Minibinder design against a Klebsiella pneumoniae TIM barrel protein

Target, a TIM barrel protein from Klebsiella pneumoniae: TLAEAAGVTLLLEPLNTRIDHPGMFLNDTRLSLDIIEAVDSPRLQLLFDVYHSMVMEEEMEEVLGGRMHRVGHVQIAQAPERNEPDPRSGEWPEVIARLQRLGYNGAIGLEYKPSLPAAASVARAREATGLSC

Starting binder: LDYDLDDNERIVAYFSVGGNILAIIYDEDTGEYFAEDEDADDENYYEVVYDEEYGELYVVYRRVDDDGDVWYTVYPAPN

Structure prediction before any mutation:
């Protein structure tokens, strides 16, 4: 309740252990949601990083199903290099549609290792995703 | 926040991110947007991107991690 009054929310982010974080314990979205549910606090929510989930080959509907209300933030980046989303992959409109069908209505964040300078990098990500703010 | 502006510069928006408030400044001589951030350094700073096609502003935070890798975090600007 104190955190609710202060407006601070903590985000738990499962990471991938196949490429970026070998040996990291928290690499499982389902386990992360189980932990969040056990704590059962509005101050603790999931950061669902689609990049890590894709690298770990999770099925989005399976790991998130029924618990989208526990997801506080979603972010994306292009697997496997974690660059800006790339329109040539063609996958991002459907990924975004799947999140929406599962009940996500929040912002979709962009956190990645750029392959292009800022203006070109943002333009590529926007083209890939169709997102506009 | 109090910002020292050149005569050709004006604040067009304030942007809140990570507990910080940034001024987004427009330079009337160059036609460019930029962010004023007192905590910026050579490696970690905000850039402003104007997307002429859609008329939208984005704020990009550039940072360098301990391994030397560059990261961008992209935010929609206000409005």
């Amino acid at each position: 309740t104190l955190a609710e009054a202060a407006g601070v929310t903590l985000l738990l982010e499962p990471l991938n252990t196949r490429i970026d974080h070998p040996g990291m314990f928290l690499n499982d979205t389902r386990l992360s949601l189980d932990i969040i549910e056990a704590v059962d606090s509005p101050r603790l929510q999931l950061l669902f990083d689609v990049y890590h989930s894709m690298v770990m080959e999770e099925e989005m509907e399976e790991v998130l199903g029924g618990r989208m209300h526990r997801v506080g933030h979603v972010q994306i980046a292009q697997a496997p290099e974690r660059n800006e989303p790339d329109p040539r992959s063609g996958e991002w409109p459907e990924v975004i549609a799947r999140l929406q069908r599962l009940g996500y209505n929040g912002a979709i964040g962009l956190e990645y290792k750029p392959s292009l300078p800022a203006a070109a990098s943002v333009a590529r990500a926007r083209e890939a995703t169709g997102l506009s703010c | 926040l109090d910002y020292d502006l050149d005569d050709n510069e004006r604040i067009v928006a304030y942007f809140s991110v990570g507990g910080n408030i940034l001024a987004i400044i427009y330079d009337e001589d160059t036609g460019e947007y930029f962010a004023e951030d007192e905590d910026a350094d050579d490696e970690n700073y905000y850039e402003v991107v104007y997307d002429e096609e859609y008329g939208e502003l984005y704020v990009v935070y550039r940072r360098v991690d301990d391994d030397g890798d560059v990261w961008y975090t992209v935010y929609p600007a206000p409005n």

Nothing here is measured in a laboratory: every structure and every outcome is a computed prediction.

Round 1 applies E56H/W71E/Y72V to the starting binder, the initial template. Binder Glu56 rests on target Ser132, and Trp71 covers target Arg82, Tyr112 and Lys113. Binder Tyr72 pairs backbones with target Tyr112 and contacts Pro114, Ala118 and Ser121. With these substitutions, the binder likely ranks far below the template. No reliable complex emerges, plausibly because two large aromatic contact surfaces disappear together.

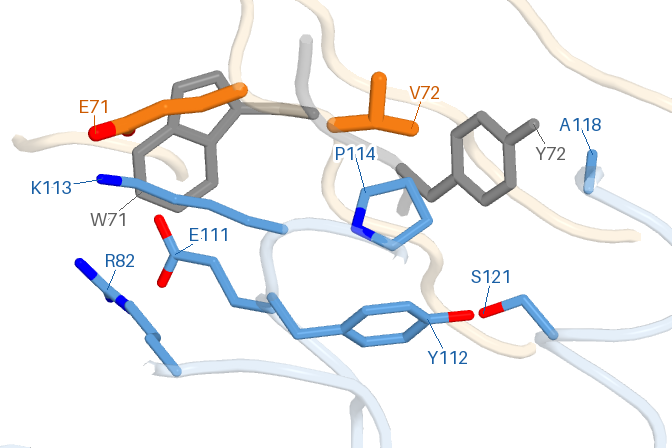
Y72V and W71E near target Arg82, Tyr112, Lys113 and Pro114, with old side chains gray, new ones orange and target residues blue. Throughout, dashed lines are the polar contacts of just the one model drawn; the text follows the consensus of the predictions, so the two can differ.

Round 2 tests E53Q/D69E/V70I. Binder Glu53 and Asp69 form salt bridges with target Arg126 and Lys113, respectively, and Val70 meets target Pro114. The predicted complex stays about as stable as before. Ile70 keeps its contact while both salt bridges vanish, suggesting that neither is essential.

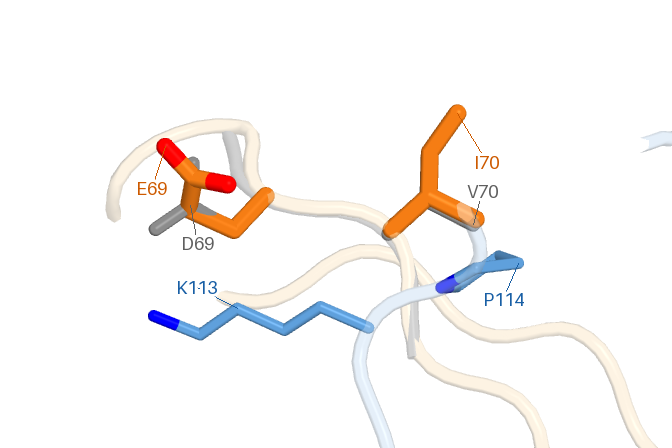
V70I and D69E beside target Lys113 and Pro114.

Round 3 makes E47G/E56V, where binder Glu47 grazes target Ala118 and Glu56 lies against target Ser132. Predicted affinity is lower than the template's. Neither new residue holds a contact. The Ser132 contact also lapses harmlessly in round 2, so the cost may instead come from flexible glycine loosening a binder strand.

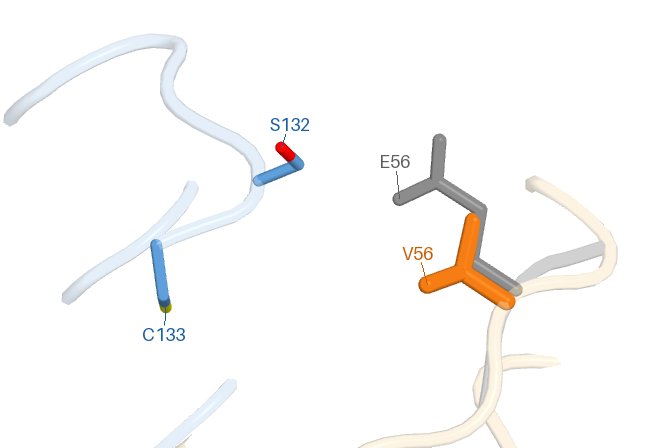
E56V near target Ser132 and Cys133.

Round 4 tries I25V/Y58W/V74I. Binder Ile25 is off the interface, Tyr58 meets target Val122, and Val74 pairs backbones with target Leu110 while touching Tyr112 and Val122. Our model suggests that recognition is essentially unchanged. Ile74 preserves valine's contacts and Trp58 extends to target Ser132 and Cys133, but binder Glu56 leaves Ser132, perhaps offsetting the gain.

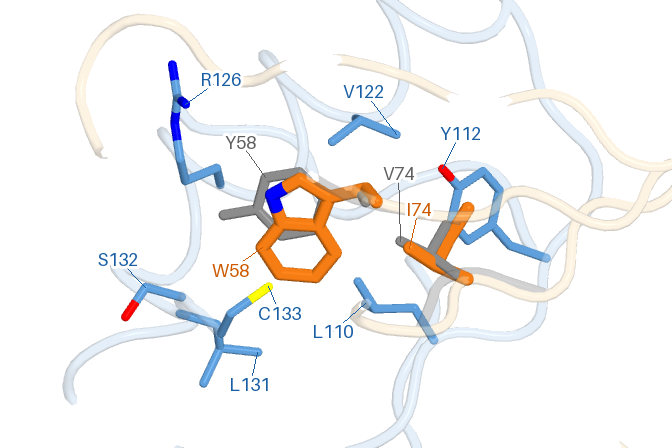
V74I and Y58W among target Leu110, Tyr112, Val122 and Cys133.

Round 5 introduces Y72I/V74F at the binder residues whose backbones pair with target Tyr112 and Leu110. In their presence, predicted binding appears greatly diminished, and the model finds no dependable arrangement. Isoleucine may underfill the tyrosine's site, phenylalanine may crowd the valine's, or both.

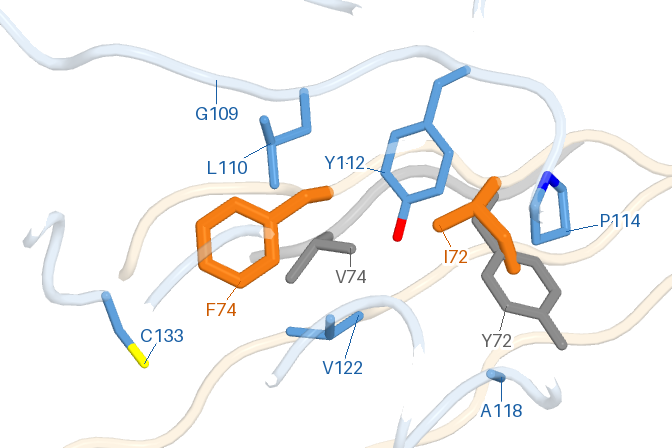
Y72I and V74F facing target Leu110, Tyr112, Pro114 and Ala118.

Round 6 combines E53D/Y58F/D69N, at binder residues that contact target Arg126, Val122 and Lys113, respectively. The variant likely ranks alongside the template. Phe58 touches target Val122 and Arg126, Asn69 stays against Lys113, and both salt bridges again disappear. Exposed charge pairs compete with water, which may explain their small worth here.

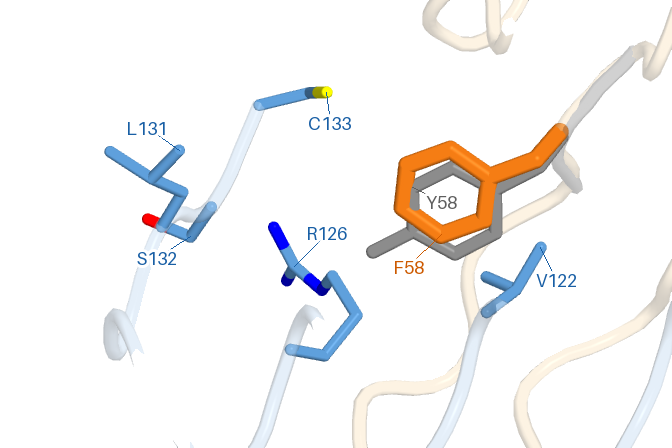
Y58F near target Val122, Arg126 and Cys133.

Round 7 tests V74I/A77Q. Binder Val74 sits against target Leu110, Tyr112 and Val122, while loop residue Ala77 has no lasting partner. Owing to this pair, the predicted complex strengthens, and the variant becomes the template. Ile74 trades target Val122 for Cys133, which Gln77 brushes, and binder Pro76 gains target His73 and Ala107. Since V74I brings no net gain in round 4, Gln77 or the combination may be responsible.

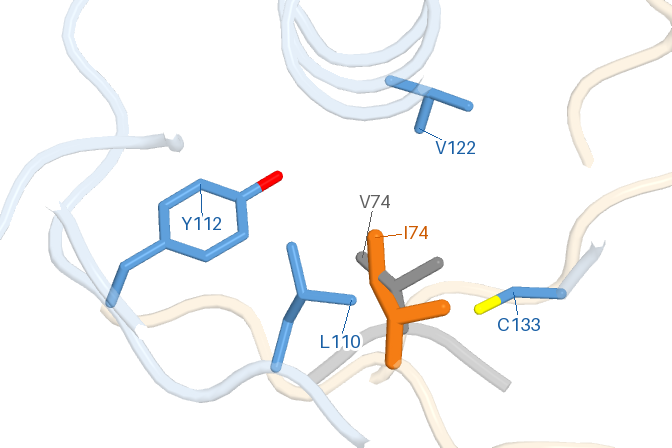
V74I among target Leu110, Tyr112, Val122 and Cys133.

Round 8 makes Y58F/Y72L/P76L. Binder Tyr58 touches target Val122 and Cys133, Tyr72 hydrogen-bonds to the target Ala118 backbone, and Pro76 lies over target His73 and Ala107 through Gly109. Predicted affinity falls. Phe58 keeps its contacts, and Leu76 gains a backbone bond to target Ile108 while shifting toward Leu131. Leu72 retains its backbone pairing but loses the Ala118 bond and target Ser121, making it a plausible culprit.

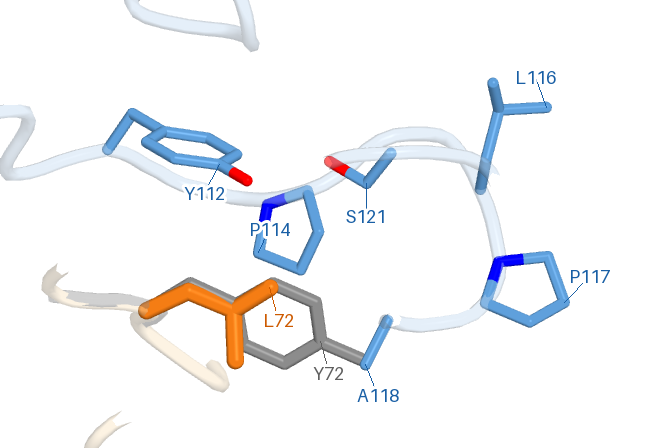
Y72L near target Tyr112, Pro114, Ala118 and Ser121.

Round 9 tries Y58T/V70A, replacing binder side chains that meet target Val122 and Cys133, and Pro114, respectively. Our model suggests little effect on recognition. Thr58 keeps both partners and hydrogen-bonds to target Arg126, perhaps compensating for its smaller size. Ala70 only skims the target, so bulk there seems optional.

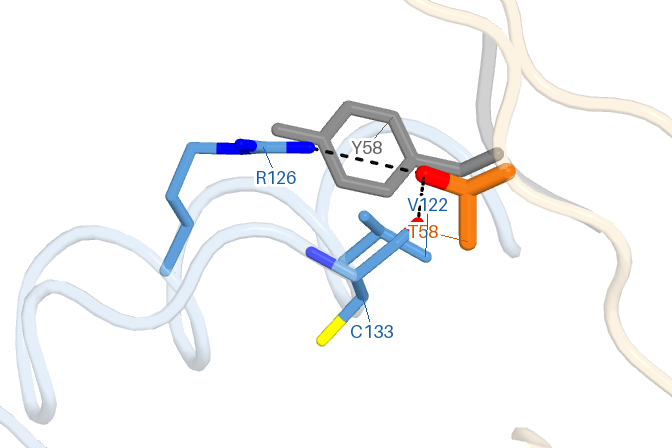
Y58T beside target Val122, Arg126 and Cys133.

Round 10 applies I25V/Y58W/V60I. Binder Ile25 makes no contact, Tyr58 rests on target Val122 and Cys133, and Val60 just reaches Val122. Predicted binding appears enhanced, and this design becomes the template. Trp58 spans target Val122, Arg126 and Leu131 through Cys133, while Ile60 meets Ala118 and Val122. Fuller burial of this largely nonpolar patch probably helps, although round 4 shows that tryptophan does not guarantee a gain.

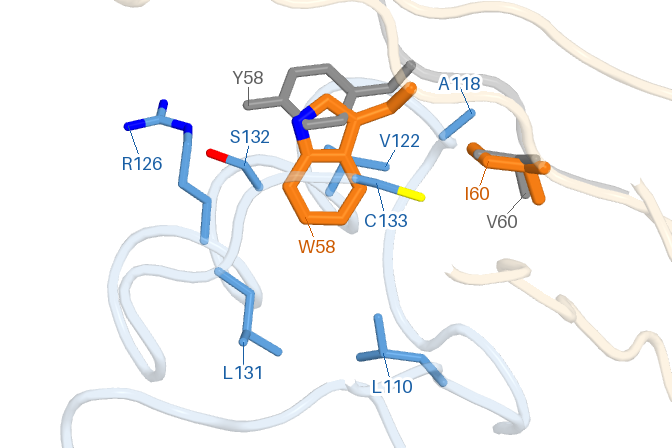
Y58W and V60I against target Ala118, Val122, Arg126 and Leu131.

Round 11 introduces E53Q/L57N. Binder Glu53 forms its salt bridge with target Arg126, and Leu57 grazes target Cys133. The variant likely ranks below the template. The salt bridge goes, and binder Ile60 and Tyr72 loosen their hold on target Ala118. Because E53Q is tolerated in round 2, suspicion falls on Asn57, a poor strand former that may unsettle the binder's sheet.

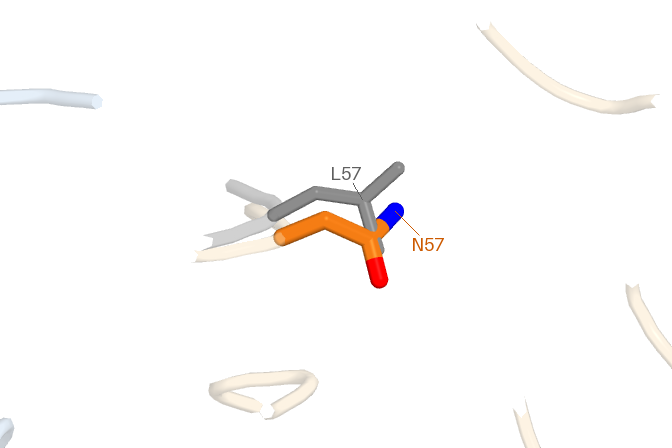
L57N, with no target residue close enough to be drawn.

Round 12 tests E47L/Q77Y. Binder Glu47 leans on target Ala118, and Gln77 lightly touches target Ala107 and Cys133. The complex is predicted to weaken. Tyr77 settles against Cys133, but Leu47 scarcely reaches Ala118, and binder Ile60 and Tyr72 lose interactions there too. Poorer seating on that target helix may outweigh the added contact.

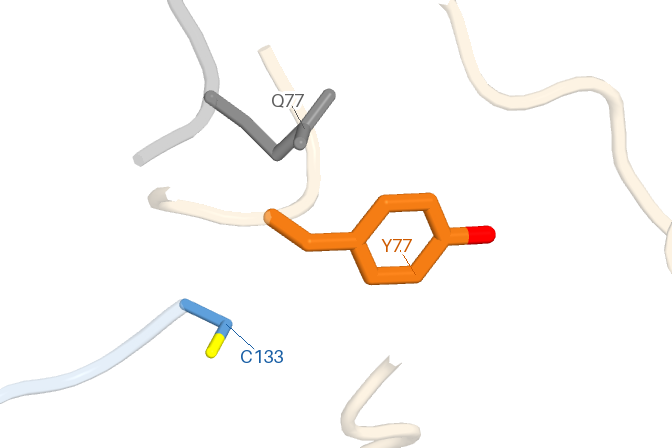
Q77Y beside target Cys133.

Round 13 makes F15Q/W58Y. Binder Phe15 skims target Cys133, and Trp58 covers the patch from target Val122 to Cys133. Expected affinity is lower than the template's. Gln15 has no partner and Tyr58 retains only Val122, consistent with the larger ring mattering in this template, though Gln15 may share the blame.

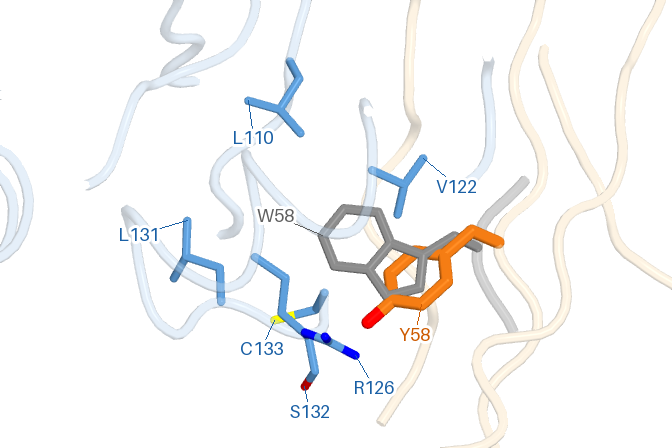
W58Y near target Val122, Arg126, Leu131 and Cys133.

Round 14 tries Y54N/I60V. Binder Tyr54 lies against and hydrogen-bonds to target Arg126, and Ile60 meets target Ala118 and Val122. Our model suggests that recognition holds roughly steady. Both new residues make only faint contact, while binder Val49 picks up Val122. This points toward Trp58 rather than Ile60 as the source of round 10's gain.

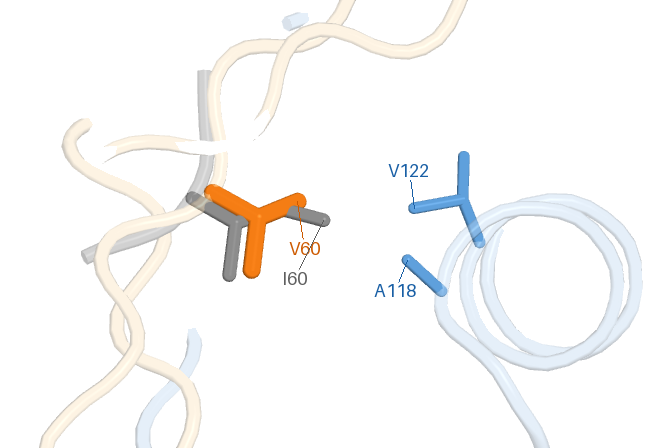
I60V facing target Ala118 and Val122.

Round 15 applies P76Y/N79G. Binder Pro76 lies over target His73 and Ala107 through Gly109, and Asn79 brushes target Asn105. Predicted binding appears diminished. Tyr76 contacts target Ile108, Leu110 and Leu131 without a backbone bond, and Gly79 touches nothing consistently. The ring may be too bulky for close strand pairing, or glycine may loosen the tail.

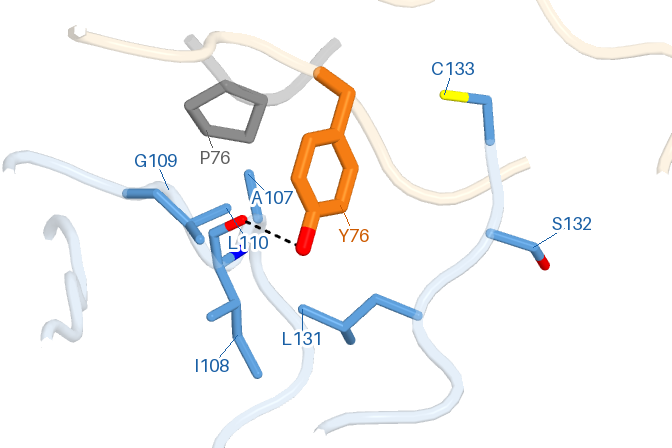
P76Y among target Ile108, Leu110 and Leu131.

Round 16 combines D4E/E36I/P76A. Binder Asp4 and Glu36 lie in loops off the interface, and Pro76 has the same partners as before. The variant likely ranks above the template and replaces it. Ala76 touches target Leu131 and bonds to the Ile108 backbone, while binder Thr73 gains a hydrogen bond to target Glu111. Alanine supplies the backbone NH that proline lacks, probably extending the strand pairing with little bulk. Glu4 and Ile36 make no contact, but indirect effects remain possible.

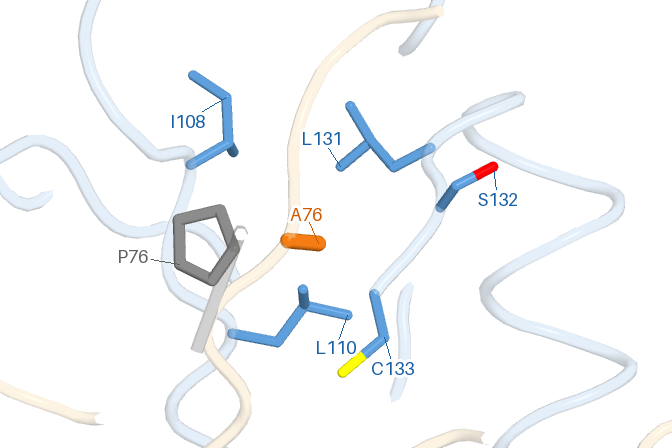
P76A near target Ile108, Leu110 and Leu131, with the old binder laid onto the new pose.

Round 17 tests E56Y/Y72Q/A76L. Binder Glu56 bonds to target Arg126 and Ser132, Tyr72 nestles among target Tyr112, Pro114 and Ala118, and Ala76 pairs with target Ile108. The predicted complex weakens sharply, leaving no trustworthy structure. Every variant lacking Tyr72 fares worse, which implicates its ring, although it is never changed alone.

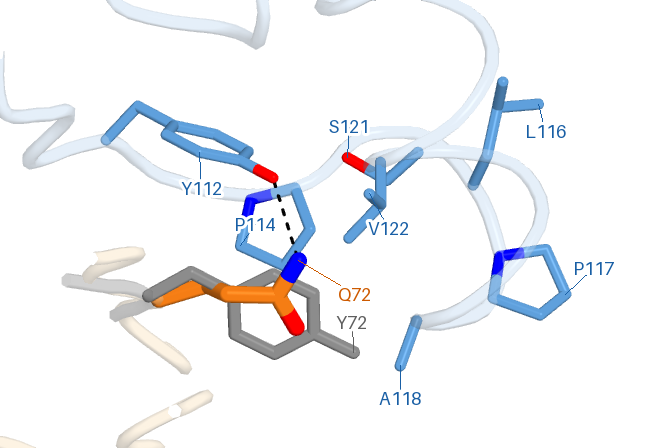
Y72Q near target Tyr112, Pro114 and Ala118.

Round 18 makes A13E/F15R on the binder's first strand, where Ala13 has no target partner and Phe15 rests on target Cys133. Predicted affinity is higher, and both substitutions are kept. Glu13 makes no contact, Arg15 only brushes Cys133, and binder Glu56 settles against target Ser132. These small shifts do not explain the gain.

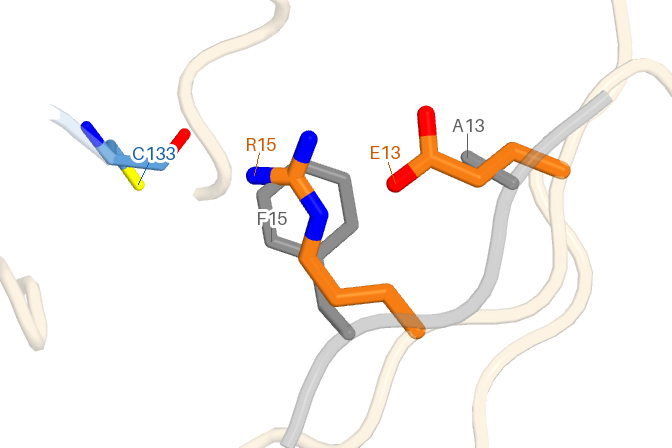
F15R and A13E near target Cys133.

The best design carries the substitutions of rounds 7, 10, 16 and 18, and is predicted to bind far better than the start, with a confidently modelled interface.

Final binder: LDYELDDNERIVEYRSVGGNILAIVYDEDTGEYFAIDEDADDENYYEVVYDEEYGELWVIYRRVDDDGDVWYTIYAQPN

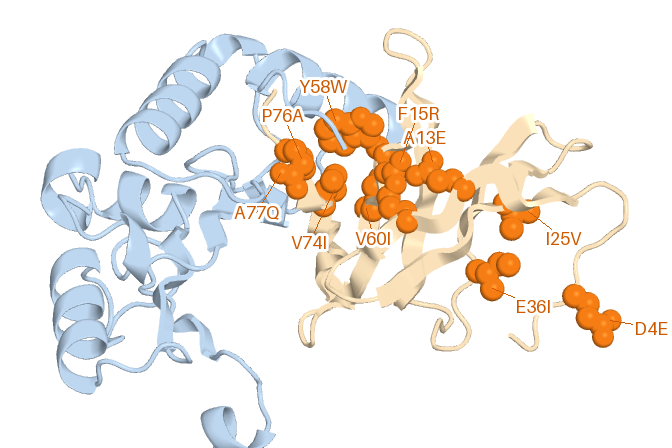
The whole final complex, with the target pale blue, the binder pale orange and side chains that differ from the start as orange spheres.

The predictions favor a binder strand running along the target's edge strand, with binder positions 72, 74 and 76 pairing backbones with target Tyr112, Leu110 and Ile108. They favor tyrosine at 72 against target Pro114 and Ala118, valine or isoleucine at 74, and a small residue with a free backbone NH at 76. Binder Trp71, over target Arg82 and Lys113, and Arg63, paired with target Glu111, persist throughout the templates, though neither is tested alone.

Beside that strand, the models favor tryptophan at binder 58 across target Val122, Arg126 and Leu131 through Cys133, with polar Glu56, Gln77 and Asn79 around target Ser132. The salt bridges from binder 53 and 69 look dispensable, and positions 54, 60 and 70 accept smaller side chains. The changes to avoid, each inferred from combined substitutions, are replacing Tyr72, adding large side chains at 74 or 76, and putting poor strand formers at 47 or 57.